Sequence variants of a minibinder against a Bacillales helix-turn-helix protein

The target is a helix-turn-helix domain-containing protein from Bacillales.

Target sequence: MYLTIKETAAYLSIDESIVRTYVLQGKIRTIYDGENYLINRNQFTTYFEQVEKYRKLVQAYLDEPIPEDIDVKDED

Starting binder sequence: NSSISAELFMNTMRKYAEIAVEAFKKLGDNSKLSEFVEYAKGIAAGNPKEYREKIEKSSFSSRQKRLLRIFIDFYEELKNV

This is the structural model for those sequences.
Amino acid sequence: MYLTIKETAAYLSIDESIVRTYVLQGKIRTIYDGENYLINRNQFTTYFEQVEKYRKLVQAYLDEPIPEDIDVKDED
Amino acid sequence: NSSISAELFMNTMRKYAEIAVEAFKKLGDNSKLSEFVEYAKGIAAGNPKEYREKIEKSSFSSRQKRLLRIFIDFYEELKNV
């Protein structure tokens, strides 16, 4: 699956400027189609899995209603 | 000649320290915001083991500690990518 620089930055949850810099430095393998750099996300499969896992955990935690396990709460 | 994974890792952790702070703010108790920022940045800078111990001894709430533990787990998982 190929992504633009902007989509890659969103995929990795980092600044687009960082991805663009890595592309221009040749640190990220790309295909240039005459207008866009296209990045195969397979280079970042493990990073994506970890980034998405973290984002989902944080979002799920913030969206949880207090009653989920407050009655059987973890002790501090 | 640094590898892409090392630079990507550092920038990812810096970005996600900010995201962890934003999550902390949404918990509604910002009385320890500066301390939480210090913890998130310390973890992101490469000190997750030190901060795992500090979290358990801290006066953060259970929910604040959980956010920090989730962030440390993220650091440790991503470090080995």
């Amino acid at each position: 699956m190929y992504l633009t620089i902007k989509e890659t930055a969103a995929y990795l949850s980092i600044d687009e400027s960082i991805v663009r810099t890595y592309v221009l430095q040749g640190k990220i393998r790309t295909i240039y189609d005459g207008e866009n750099y296209l990045i195969n996300r397979n280079q970042f499969t493990t990073y994506f899995e970890q980034v998405e896992k973290y984002r989902k955990l944080v979002q799920a935690y913030l969206d949880e209603p207090i009653p989920e396990d407050i009655d059987v709460k973890d002790e501090d | 000649n640094s590898s892409i994974s090392a630079e990507l890792f550092m920038n990812t952790m810096r970005k996600y320290a900010e995201i962890a702070v934003e999550a902390f703010k949404k918990l509604g108790d910002n009385s320890k915001l500066s301390e939480f920022v210090e913890y998130a940045k310390g973890i992101a800078a490469g000190n997750p083991k030190e901060y795992r111990e500090k979290i358990e001894k801290s006066s953060f709430s259970s929910r604040q500690k959980r956010l920090l533990r989730i962030f440390i787990d993220f650091y440790e998982e991503l470090k080995n990518v």

All structures and outcomes described here come from computation, and none has been measured by experiment.

Problem 1. The starting binder is the first incumbent, the design to beat. What does E7Y+F74W, in its helices 1 and 4, do?

Solution. Predicted binding is essentially unchanged, so the incumbent stays. Binder E7 has no steady partner, whereas Y7 rests against target Y22. Binder W74 keeps the phenylalanine's contacts with target Q50 and Y54, trading V51 for K53 and L57. The extra contacts bring no net benefit.

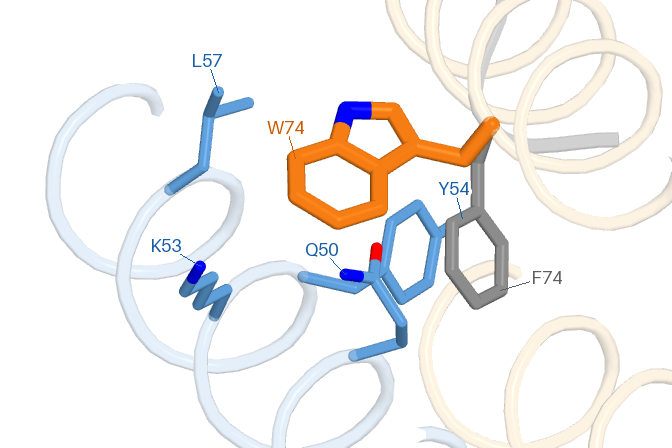
F74W beside target Q50, K53, Y54 and L57, with the old binder overlaid on the new pose, the old side chain gray, the new one orange and target residues blue. Each close-up shows one of several predicted models, with close polar atoms joined by dashes; the text goes by what most predictions agree on, which may be fewer bonds.

Problem 2. How does E7R+L8V, both in helix 1, compare?

Solution. This variant is predicted to weaken binding and is dropped. Binder R7 reaches target I18, and V8 touches target L12, F44 and Y47, just as leucine does. A charge beside a hydrophobic side chain may be unfavorable, or the shorter valine may fit less snugly.

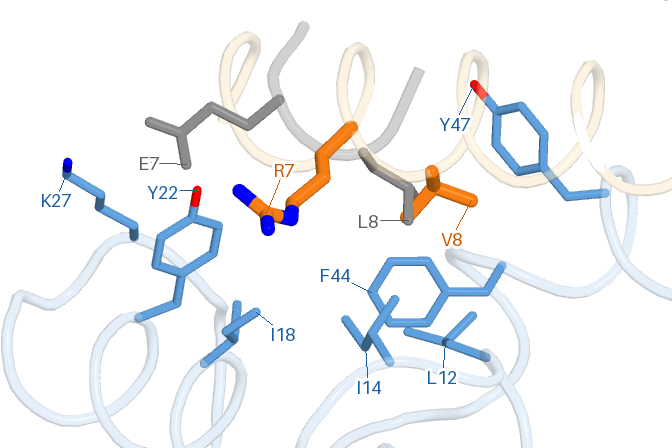
E7R+L8V near target L12, I18, F44 and Y47.

Problem 3. What follows from T12L+A20Y in helix 1?

Solution. The predicted loss is large, and the incumbent stands. Binder T12 only grazes target L12 and V51, as binder A20 does target Y54. Bulkier residues might crowd the interface, but the variant cannot be placed reliably on the target, so its contacts offer no explanation.

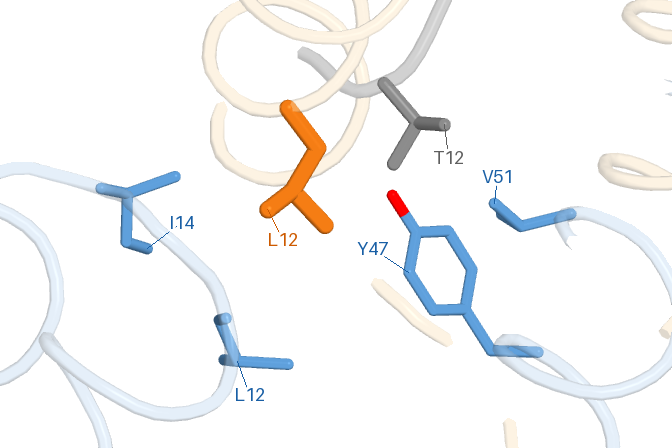
Binder T12L with target L12, I14, Y47 and V51.

Problem 4. E7V+N11L makes two polar positions in helix 1 hydrophobic. What is the effect?

Solution. The pair is expected to enhance affinity and becomes the incumbent. Binder V7 nestles against target Y22, K27 and I28, where glutamate has no lasting contact. Binder N11 only brushes target I14, but L11 lies against both I14 and Y47. The pose shifts, separating binder L8 from target L12 and Y47, and binder Y16 from target V51. Covering nonpolar surface probably outweighs those losses, though neither mutation is tested alone.

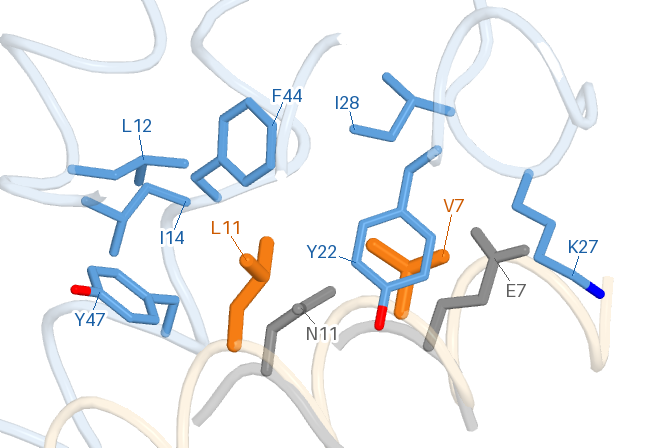
E7V+N11L among target I14, Y22, K27, I28 and Y47, with the old binder overlaid on the new pose.

Problem 5. How does the incumbent respond to L8N+Y16T, again in helix 1?

Solution. The modelled interface improves, and both mutations are carried forward. Binder L8 leans on target F44, whereas N8 hydrogen-bonds to the backbone of target Q43 and Y47 and touches T46. At binder position 16, threonine keeps target Y54 and exchanges Q50 for V51. An amide can satisfy backbone groups that leucine cannot, a plausible source of the gain, although the smaller residue at 16 may also help.

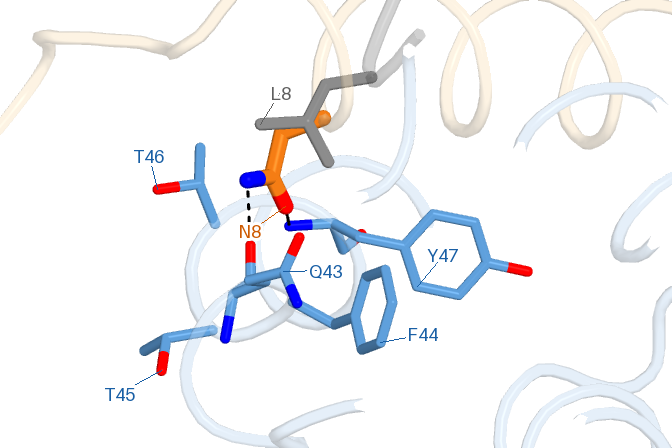
L8N beside target Q43, F44, T46 and Y47.

Problem 6. What happens with I19W+R66W, which puts a tryptophan in each of helices 1 and 4?

Solution. The mutations are expected to reduce affinity and are not kept. Binder W19 adds target R55 to the isoleucine's contact with Y54, and W66 lies on target Y61 as arginine does. Elsewhere, the backbone of binder R63 loses its hydrogen bond to target Y61, suggesting that the large rings disturb the surrounding fit.

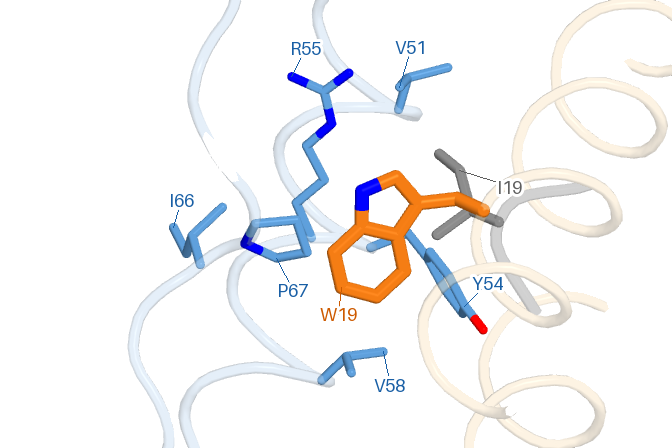
I19W near target V51, Y54, R55 and V58.

Problem 7. How does F71W+F74Q in helix 4 fare?

Solution. The modelled interface deteriorates, leaving the incumbent in place. Both binder positions still touch target Y54, and Q74 hydrogen-bonds to target Q50, against which F74 simply rests. That bond may not repay the loss of an aromatic ring, or tryptophan may be too large at 71.

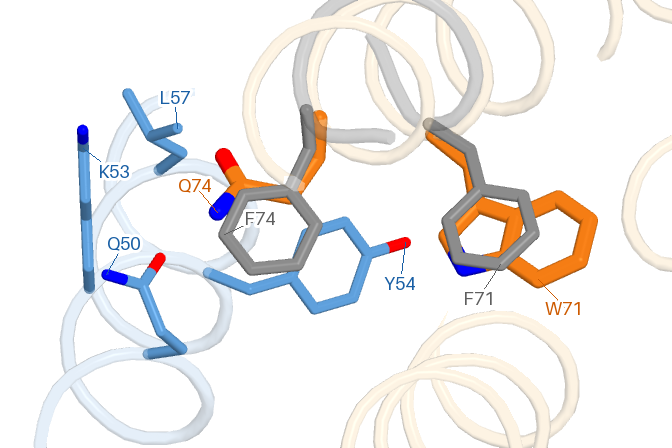
F71W+F74Q with target Q50, K53, Y54 and L57.

Problem 8. What comes of L27F+F74L, in helices 1 and 4?

Solution. It is predicted to weaken binding greatly and is set aside. Binder L27 hardly reaches target L62, while F27 meets both Y61 and L62. However, binder L74 retains target Y54 without Q50, and binder L67 loses target Y61. Leucine may be a poor substitute for the flat ring at 74, and F27 may displace its neighbor from the target tyrosine.

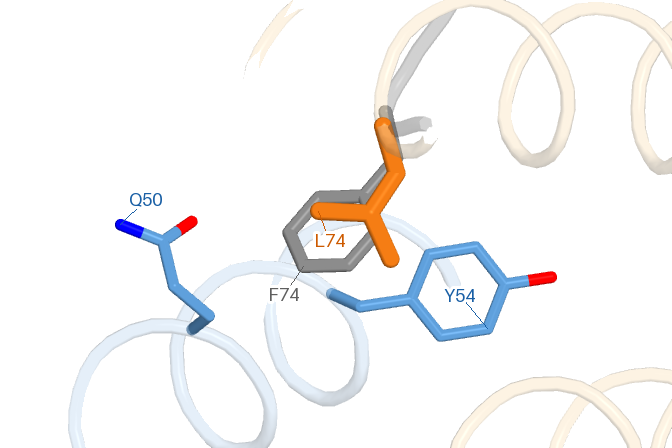
F74L beside target Q50 and Y54.

Problem 9. Where does I19V+F74D, in the same two helices, stand against the incumbent?

Solution. A large predicted loss rules it out. Binder V19 keeps target Y54 and adds R55, while D74 keeps target Y54 but loses Q50. Binder I4 and N8 also part from target T46. Pressing a carboxylate against an aromatic ring likely costs favorable interactions with water, though the valine may share the blame.

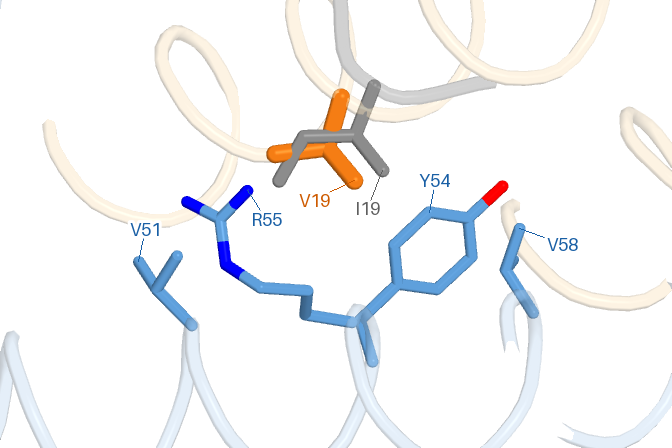
I19V near target V51, Y54, R55 and V58.

Problem 10. What is the effect of T16A+V81Q, in helix 1 and at the binder's C terminus?

Solution. This variant is predicted to strengthen binding and takes over as incumbent. Binder A16 holds on to target Y54 and gives up V51. Binder Q81 skims target Q50 and K53, where valine has no stable contact. Farther away, binder I4 moves from target T46 to I28 and Q43, and binder V7 regains target Y22. A smaller residue at 16 may let helix 1 settle better, but the two mutations are not separated.

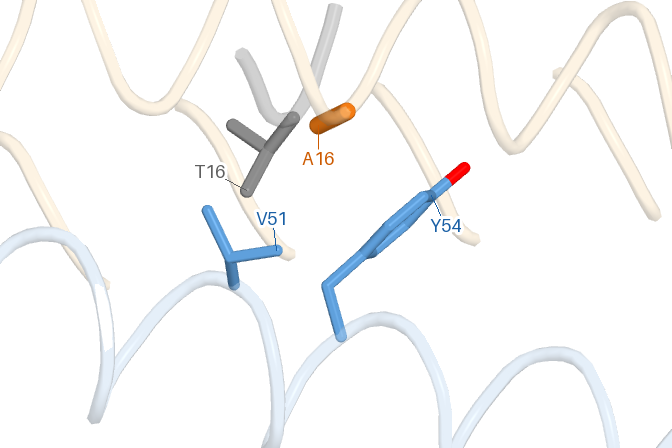
T16A beside target V51 and Y54.

Problem 11. What does N8L+V21I in helix 1 do?

Solution. The modelled interface deteriorates sharply, so the incumbent remains. Binder L8 touches target Q43 and F44 but cannot make the asparagine's hydrogen bonds to the backbone of target Q43 and Y47. Binder position 21 has no steady target contact in either form, which makes those missing bonds the likelier cause.

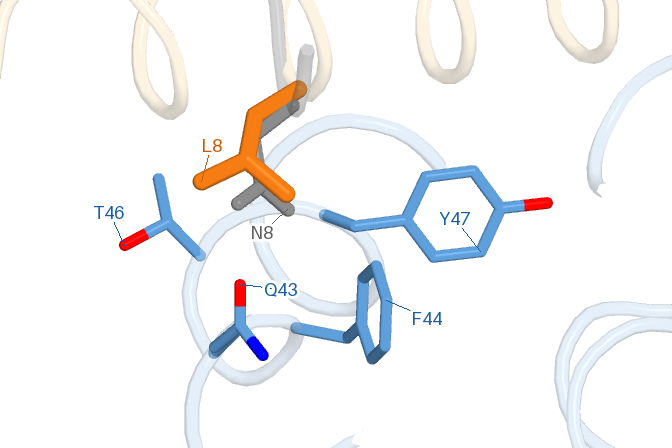
N8L with target Q43, F44, T46 and Y47.

Problem 12. How does L11S+I19W, also in helix 1, compare?

Solution. It is expected to reduce affinity severely and is discarded. Binder L11 sits among target I14, Y22, F44 and Y47, of which serine reaches only Y47. Binder W19 keeps target Y54 and R55 but loses V58, and binder N8 loses its bond to the target Y47 backbone. A small polar residue probably leaves the hydrophobic patch underfilled, and the tryptophan may add to the cost.

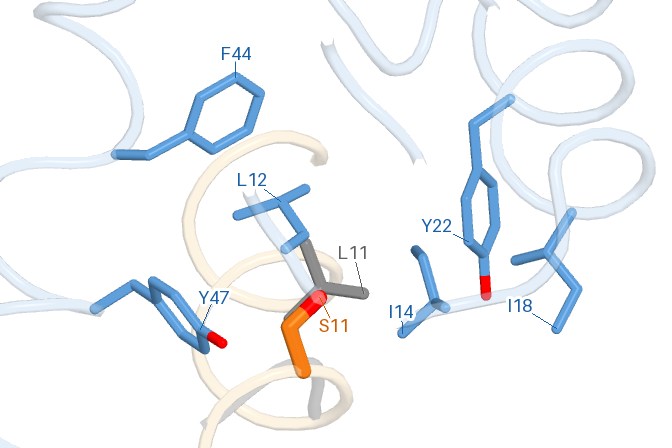
L11S among target I14, Y22, F44 and Y47.

Problem 13. What results from N1W+I4L, at the binder's N terminus and the start of helix 1?

Solution. The result is a large predicted loss, and neither mutation is retained. Binder N1 rests on target R29, which tryptophan only brushes. Binder I4 spans target I28 and Q43, while leucine reaches Q43 alone. Shape seems to matter here, since leucine is about as hydrophobic as isoleucine but branches differently.

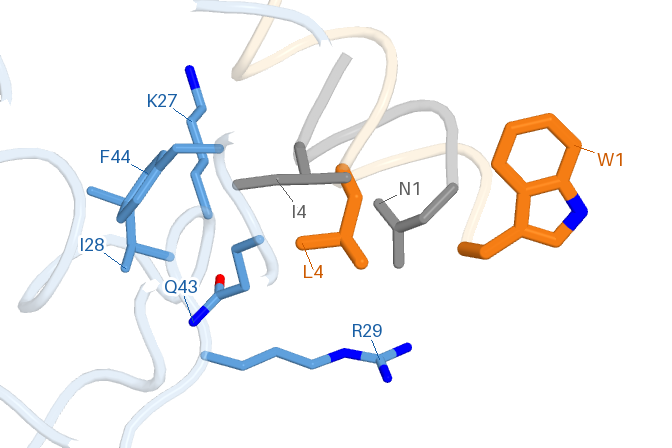
N1W+I4L near target I28, R29 and Q43.

Problem 14. K15V+K26F replaces two lysines in helix 1. What happens?

Solution. Expected affinity stays about level, and the incumbent is kept. Binder V15 touches target Y47 and V51 as lysine does, so the lysine's hydrocarbon stem may be what counts. Binder K26 is only marginally in touch with target Q59 and L62, and F26 settles on L62 with no net gain for the pair.

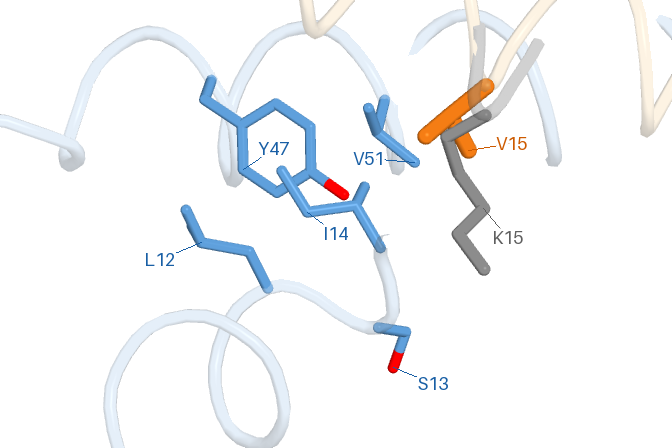
K15V beside target I14, Y47 and V51.

Problem 15. How does N1E+K15I, at the N terminus and in helix 1, turn out?

Solution. Binding is predicted to weaken greatly, so the variant is dropped. Binder I15 preserves the contacts with target Y47 and V51. Binder E1, despite its complementary charge, loses target R29, while binder I4 loses target I28 and Q43. A loosened N-terminal end is a plausible cause, although isoleucine at 15 is not cleared.

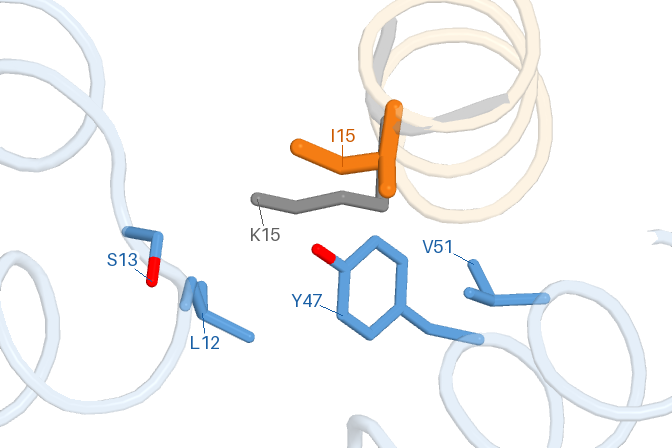
K15I with target L12, S13, Y47 and V51.

Problem 16. What does L11K+L78V, in helices 1 and 4, do?

Solution. It brings a large predicted loss, and the incumbent holds. Binder L11 contacts target I14, Y22, F44 and Y47, and binder L78 contacts target Q50. The variant has no trustworthy pose for comparison, but burying a lysine's charge in that hydrophobic patch would probably be costly.

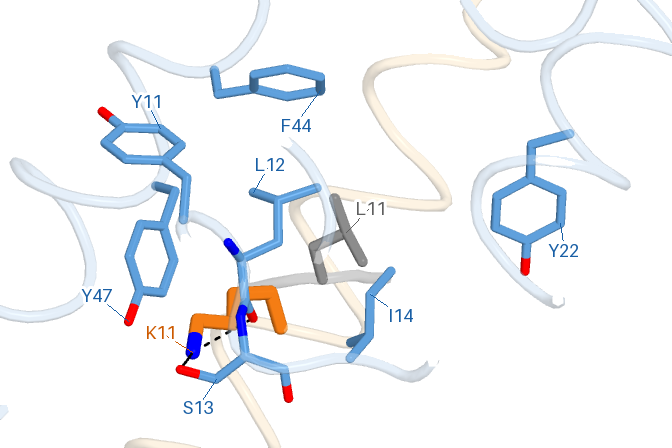
L11K among target I14, Y22, F44 and Y47.

The best design overall is the variant from Problem 10. It differs from the start by E7V+L8N+N11L+Y16A+V81Q, has a confidently modelled interface, and is predicted to bind far more strongly.

Its sequence: NSSISAVNFMLTMRKAAEIAVEAFKKLGDNSKLSEFVEYAKGIAAGNPKEYREKIEKSSFSSRQKRLLRIFIDFYEELKNQ

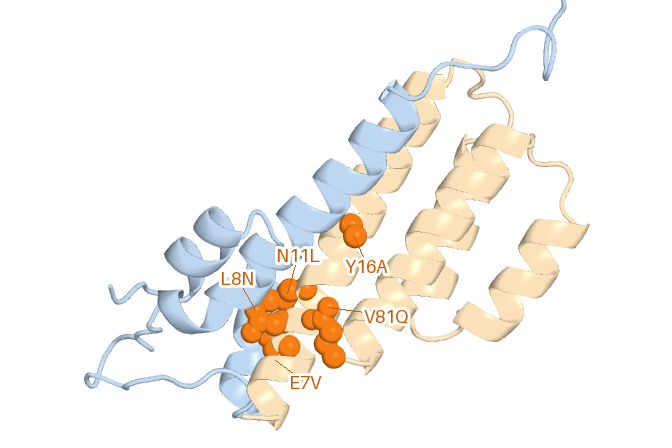
The whole final complex, with the target pale blue, the binder pale orange and the side chains that differ from the start as orange spheres.

The predictions favor a binder whose helix 1 fits nonpolar side chains to the target: I4 against target I28 and Q43, V7 against target Y22, K27 and I28, and L11 among target I14, Y22, F44 and Y47. Between them, they favor asparagine at binder position 8 to bond with the target backbone. Farther along, they favor a small residue at 16 and isoleucine at 19, both next to target Y54. In helix 4, they favor an aromatic ring at 74 against target Q50 and Y54, while binder F71 also meets Y54 and binder R66, L67 and I70 gather around target Y61.

Because the mutations come in pairs, each preference is an inference. With that caution, the predictions argue against polar or charged residues at binder position 11, nonaromatic residues at 74, leucine in place of N8, tryptophan at 19, added bulk at 12 and 20 together, and changes that draw the binder's N-terminal end away from target I28 and R29.